Q: What surface does this minibinder cover on its target, a DUF1844 domain-containing protein?

The target sequence is: MSDTSPAASPASHDAPQTPGFDAMTRDIADVPAVEVITTVAVHLMSAAAVNLGLAEEGEAHKDLDEARKLIQALAGLMDASATEISSFHAAPLRDGLKSLQLAFREASLVPDEPGQGPGEKYTGPVFG

The starting binder is: SLKKLEAFFQDILDGMEAQAERMLEASGDPNDPEYQDYLEYIDLMASLFAGKLPEFDEIFKNN

A: It covers two helical stretches of the target, roughly Glu35 to Ser46 and Phe88 to Leu100, plus a loop at Leu54 and Ala55. The binder's first helix lies mainly along the later stretch, while its second helix reaches both. All structures and binding outcomes here are computed, not measured.

Q: With that as the parent sequence, would p.Asp37Thr, p.Tyr38Thr and p.Tyr41Glu make the binder better?

A: Probably not; it looks far worse. Binder Tyr41 rests against target Thr38 and His89, hydrogen bonding to the former and to the latter's backbone. Glu41 bonds to target Ser86 and Ser87 instead, and the binder shifts. Binder position 38 loses target Phe88, while 37 has no stable contact either way. Losing two aromatic rings plausibly costs packing, but their effects cannot be separated.

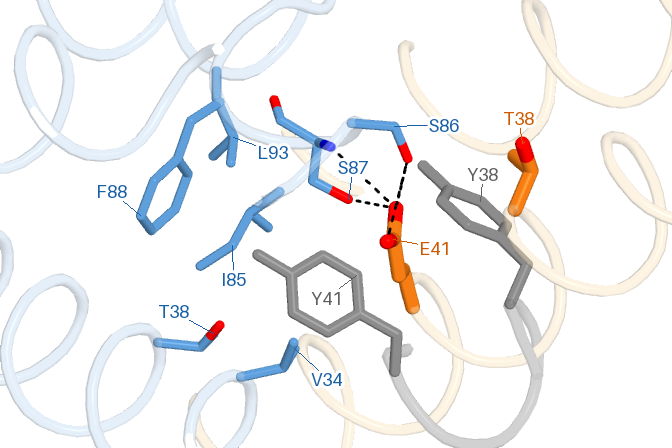
Changes p.Tyr41Glu and p.Tyr38Thr, with old side chains gray, new ones orange, and target residues including Thr38, Ser86, Ser87 and Phe88 blue. Dashes in these pictures mark polar contacts in a single prediction; the text counts only contacts that most of the models share.

Q: How do p.Tyr38Phe and p.Tyr41Asn look for binding?

A: Poor; predicted binding deteriorates. Binder Phe38 still lies against target Phe88, but the short Asn41 only touches target His89, making neither of tyrosine's hydrogen bonds. That makes position 41 the likelier cause.

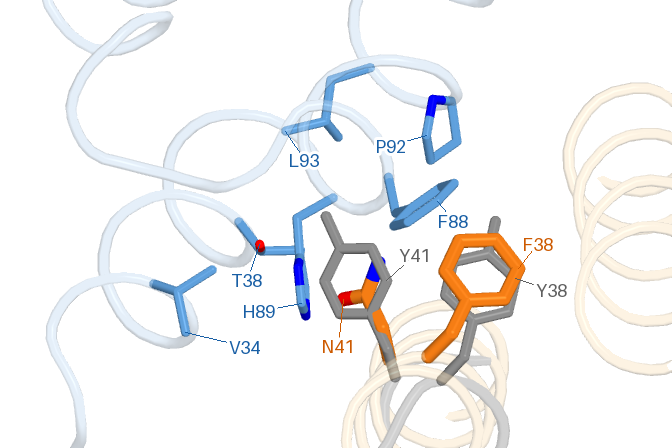
Changes p.Tyr41Asn and p.Tyr38Phe beside target Thr38, Phe88 and His89.

Q: So if I introduce p.Tyr41Thr and p.Phe60Leu, does binding go down?

A: Yes, it is predicted to drop sharply. Binder Thr41 hydrogen bonds to target His89 but no longer reaches target Thr38. Binder Leu60 gains a contact with target His61 in a shifted pose, apparently too little to compensate.

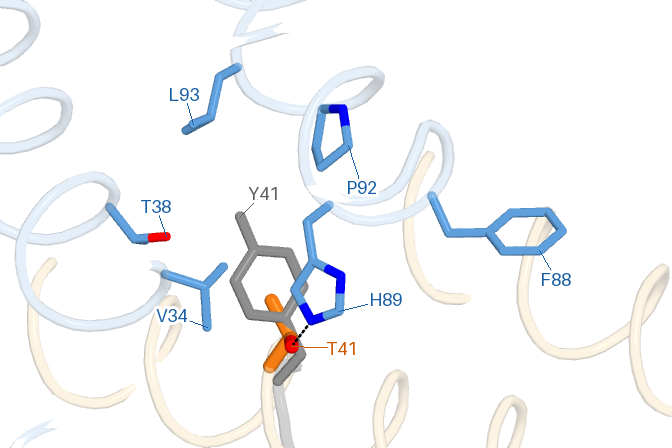
Change p.Tyr41Thr beside target Thr38 and His89.

Q: Do p.Leu53His and p.Asn63Tyr bring about stronger binding than that of the parent sequence?

A: No; modelled binding roughly matches it. Neither original residue holds a lasting contact. Binder His53 now grazes target Glu35, and Tyr63 leans on target Ile28. Binder Glu55 also comes near target Glu35, so repulsion may offset the added packing.

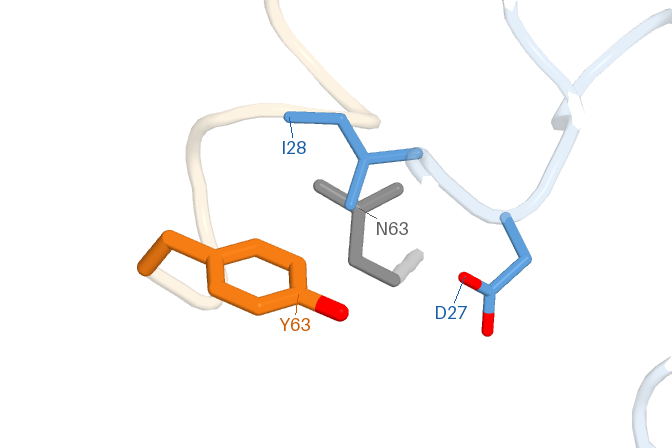
Change p.Asn63Tyr near target Asp27 and Ile28, with the old binder overlaid on the new pose.

Q: Would p.Gln19Glu and p.Tyr41Phe make the binder better?

A: Probably not; this variant looks worse. Binder Phe41 keeps a ring against target Thr38 and His89 and reaches Pro92, but without the hydroxyl both hydrogen bonds disappear. That suggests a ring alone is insufficient, although binder position 19 also loses most of its contact with target Phe88.

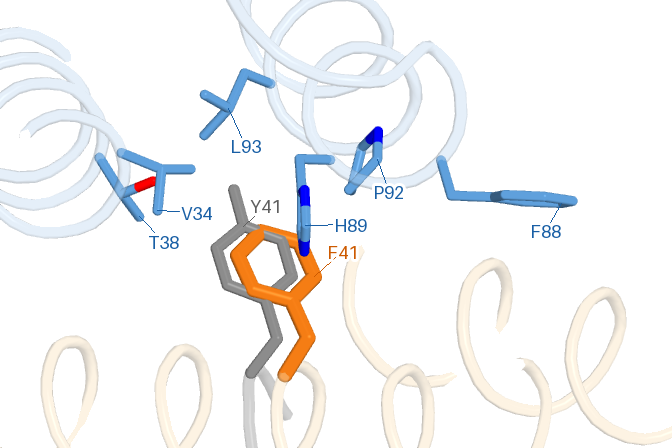
Change p.Tyr41Phe beside target Thr38, His89 and Pro92.

Q: How do p.Leu2Ile, p.Asp37Ser and p.Tyr41Ser look for binding?

A: Very poor; computed binding deteriorates greatly. The binder cannot be placed reliably, so its new contacts are unknown. In the parent sequence, Leu2 touches target Ala55, Asp37 has no stable partner, and Tyr41 bridges target Thr38 and His89. Serine is presumably too small to span that gap.

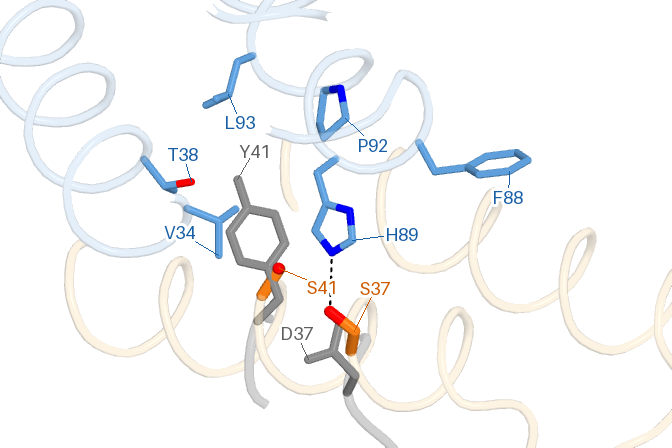
Changes p.Tyr41Ser and p.Asp37Ser with target Thr38, Phe88 and His89.

Q: If I introduce p.Gln19Met and p.Tyr41His, does binding go down?

A: Yes, it drops steeply in the prediction, and no trustworthy arrangement emerges. The changes replace binder residues that meet target Phe88, Thr38 and His89. Histidine is aromatic and can hydrogen bond, but may lack tyrosine's reach; there are no dependable contacts to confirm this.

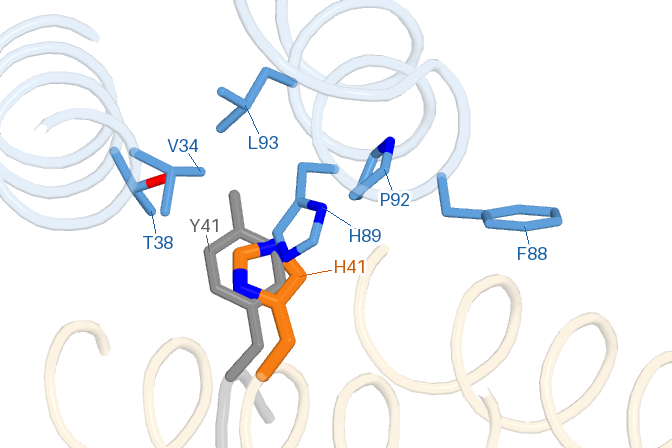
Change p.Tyr41His with target Thr38 and His89.

Q: Do p.Phe8Tyr and p.Glu34Asp give stronger binding than the parent sequence?

A: No; expected binding is about equal. Binder Tyr8 keeps the ring's place on target Gly96, Ser99 and Leu100, adding contact with target Met45 and a hydrogen bond to the Gly96 backbone. The shorter binder Asp34 loses target Phe88, so gain and loss may cancel.

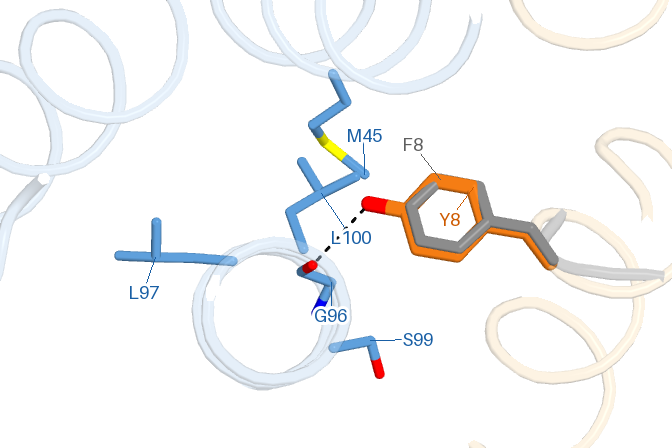
Change p.Phe8Tyr among target Met45, Gly96, Ser99 and Leu100.

Q: Would p.Leu44Gln and p.Met45Phe improve the binder?

A: Probably not; it looks much worse. In the second helix, binder position 44 keeps target Glu35 but loses Thr38, and binder position 45 keeps target Val42 but loses Leu93. A polar amide and a rigid ring may fit this central patch less well than leucine and flexible methionine.

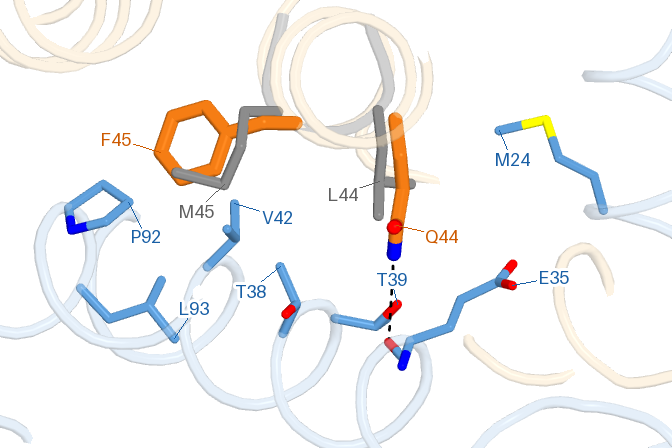
Changes p.Met45Phe and p.Leu44Gln beside target Glu35, Thr38, Val42 and Leu93.

Q: How do p.Leu2Asp, p.Tyr41Thr and p.Asn63Ile look?

A: Poor; predicted binding deteriorates severely, and the placement is too uncertain to read contacts from. Binder Leu2 ordinarily meets target Ala55, while Asn63 has no regular partner. Losing binder Tyr41's bridge is again a reasonable suspect, though the other changes may contribute.

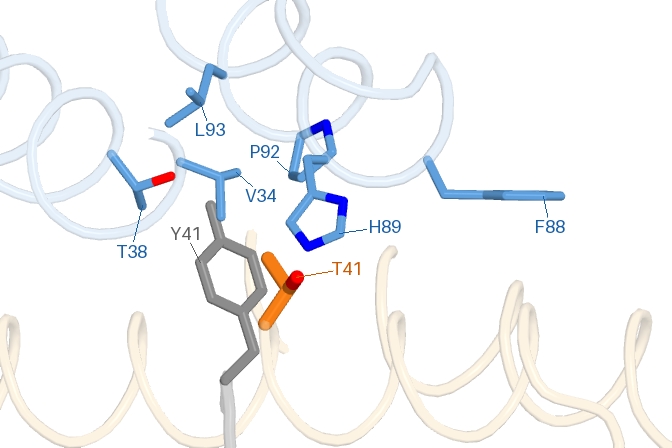
Change p.Tyr41Thr with target Thr38, Phe88 and His89.

Q: So if I introduce p.Glu17Val and p.Leu53Asn, does binding go down?

A: No, it is predicted to go up, and this variant becomes the parent sequence. Binder Asn53 hydrogen bonds to target His43, where leucine makes no lasting contact. The pose adjusts, and binder Ile59 meets target Ile28. Binder position 17 stays off the interface, so the new bond is a plausible but unisolated explanation.

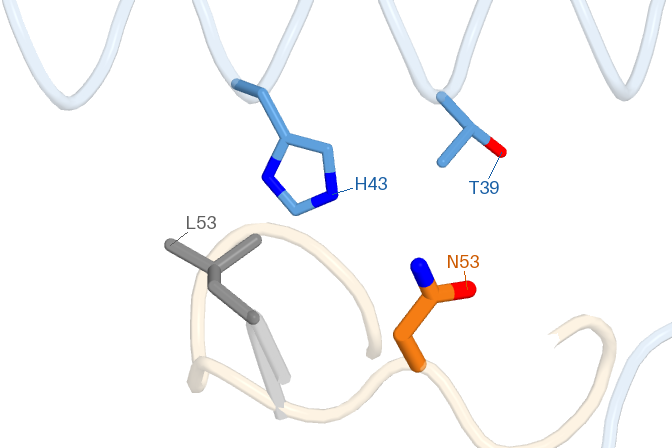
Change p.Leu53Asn near target Thr39 and His43, with the old binder overlaid on the new pose.

Q: Do p.Leu44Phe and p.Glu58Val bring about stronger binding than this new parent sequence?

A: No, modelled binding weakens. Binder Phe44 retains target Glu35 and Thr38 but loses Phe21, while binder position 58 trades a faint touch on target Met24 for one on Ile28. Binder Tyr41 also loses its hydrogen bond to target Thr38, perhaps disturbed by the bulkier ring one turn away.

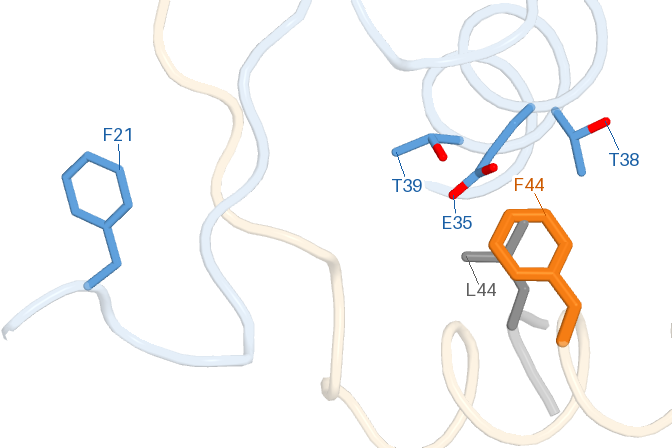
Change p.Leu44Phe beside target Phe21, Glu35 and Thr38.

Q: Would p.Leu5Glu, p.Glu55Ser and p.Ile59Asp make the binder better?

A: Probably not; it looks unchanged. Binder Glu5 preserves the backbone hydrogen bond with target Leu54 and adds a bond to target Ser46. Binder Ser55 gives up a salt bridge with target Arg26 but escapes the like charge of target Glu35. Binder Asp59 loses isoleucine's contacts with target Arg26, Ile28 and Val31. These effects may balance.

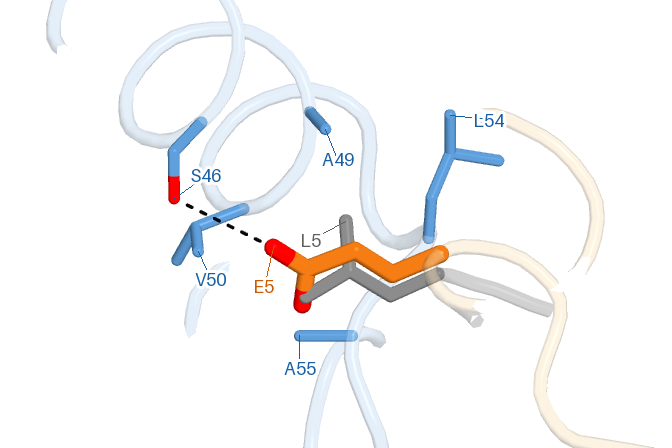
Change p.Leu5Glu beside target Ser46, Leu54 and Ala55.

Q: How do p.Lys4Ile and p.Phe49Met look for binding?

A: Poor; computed binding deteriorates. Binder Lys4 lies against target Leu54, and binder Phe49 against target Val42, whereas their replacements only brush those partners. Lysine's long carbon chain and phenylalanine's broad ring probably cover these nonpolar residues better, though either loss could dominate.

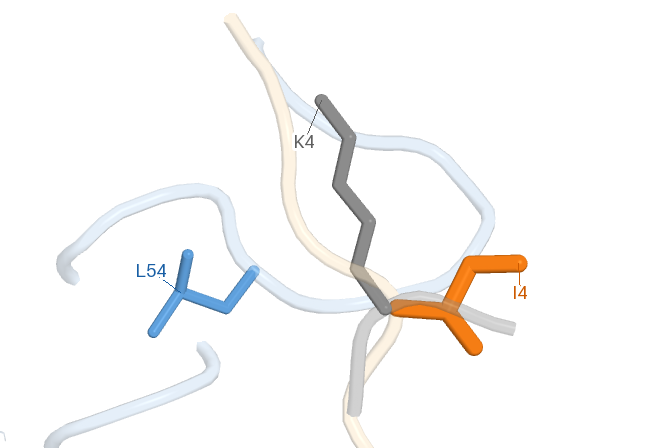
Change p.Lys4Ile beside target Leu54.

Q: If I introduce p.Leu5Ile and p.Phe56Leu, does binding go down?

A: No, it is expected to hold steady. Binder Ile5 keeps target Leu54 and Ala55 and adds Ala49. Its hydrogen bond to the target loop uses only backbone atoms, which may explain this position's tolerance. Binder position 56 moves from target Thr39 to Glu35.

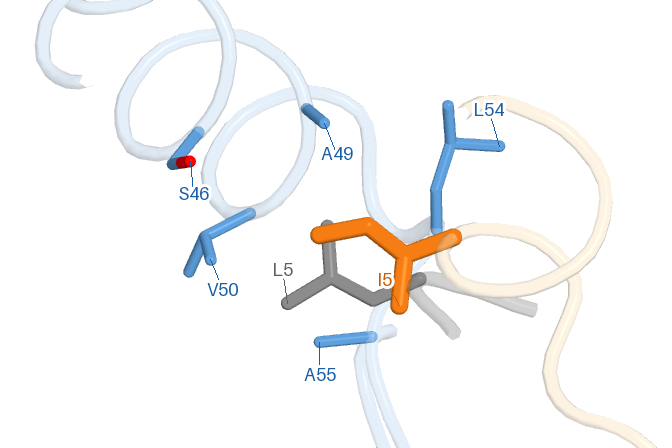
Change p.Leu5Ile beside target Ala49, Leu54 and Ala55.

Q: Do p.Val17Glu and p.Pro54Glu give stronger binding than the parent sequence?

A: Yes, stronger binding is predicted, and both carry forward, restoring the original Glu17. Binder Pro54 only skims target Asp22 and Met24, and neither new glutamate has a stable partner, so their own contacts do not explain the gain. Replacing proline may relax the second helix: the binder shifts, its Lys52 hydrogen bonds to target His43, and its Phe8 reaches target Ala49.

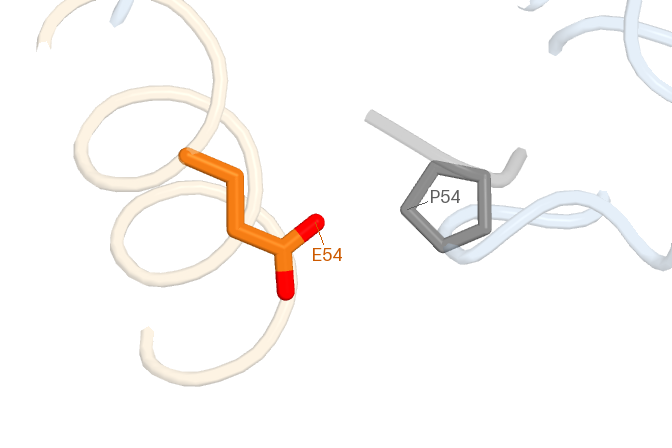
Change p.Pro54Glu, with the old binder overlaid on the new pose and no target residue near enough to draw.

Q: Would p.Leu2Tyr and p.Leu48Tyr make the binder better?

A: Probably not; it looks far worse. Binder position 2 moves from target Ala55 to Glu56. Binder Tyr48 gains hydrogen bonds to target Glu35 and Thr39 but loses Phe21. Meanwhile, binder Tyr41 loses its hold on target Thr38, and binder Phe9 leaves target Ser46. The larger residue at 48 may be crowding out more valuable interactions.

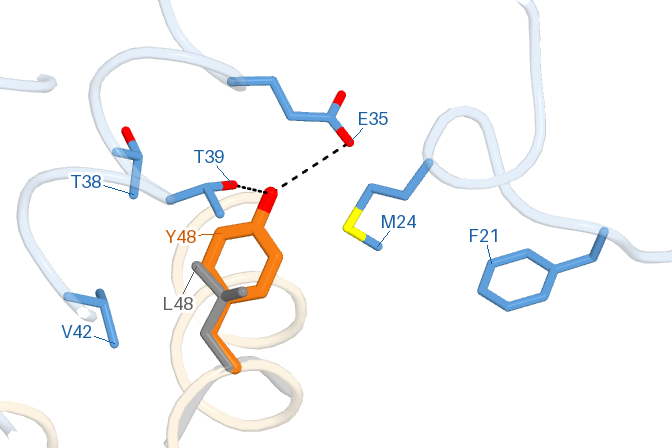
Change p.Leu48Tyr among target Glu35, Thr38, Thr39 and Val42.

Q: How do p.Phe9Tyr, p.Tyr38Phe and p.Asn53Leu look for binding?

A: Promising: predicted binding improves, and all three are kept. Binder Tyr9 hydrogen bonds to target Ser46, which phenylalanine merely rests against. Binder Phe38 maintains contact with target Phe88. Binder Asn53 no longer has a stable partner in this parent sequence, nor does the restored leucine. Pairing a hydroxyl with serine may explain the gain, but no variant isolates it.

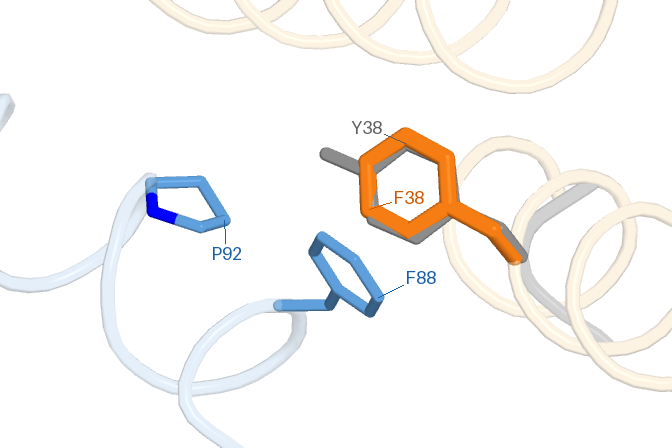
Change p.Tyr38Phe beside target Phe88 and Pro92.

Q: Which design is best overall?

A: That last variant, whose sequence is: SLKKLEAFYQDILDGMEAQAERMLEASGDPNDPEYQDFLEYIDLMASLFAGKLEEFDEIFKNN

Its net changes are p.Phe9Tyr, p.Tyr38Phe and p.Pro54Glu. It is predicted to bind far better than the starting binder, with a confidently modelled interface.

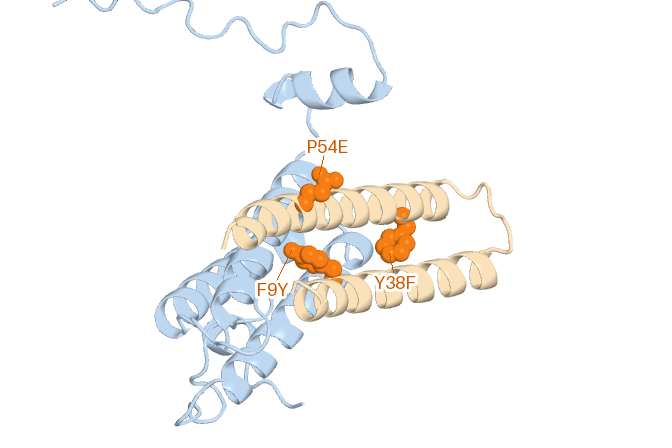
The final complex, with the target pale blue, the binder pale orange and side chains that differ from the start as orange spheres.

Q: What does this target want from a binder?

A: The predictions most consistently favor tyrosine at binder position 41, with its ring and hydroxyl linking target Thr38 and His89. Every variant replacing it fares worse, although each carries other changes too. Beside it, they favor nonpolar binder residues Leu44, Met45, Leu48 and Phe49 over target Thr38, Thr39, Val42 and Leu93, and an aromatic ring at binder position 38 against target Phe88.

In the binder's first helix, they favor an aromatic residue at 8 over target Gly96, Tyr9 bonding to target Ser46, and Lys4 and the backbone of position 5 holding target Leu54. The best designs also have glutamate instead of proline at binder position 54, with nearby Lys52 reaching target His43.

Binder side chains at 5, 55, 56 and 59 appear more forgiving. The predictions argue against smaller residues at 41, against bulkier or more polar ones at 44, 45 and 48, and against new hydrogen bonds that come at the expense of binder Tyr41's bridge.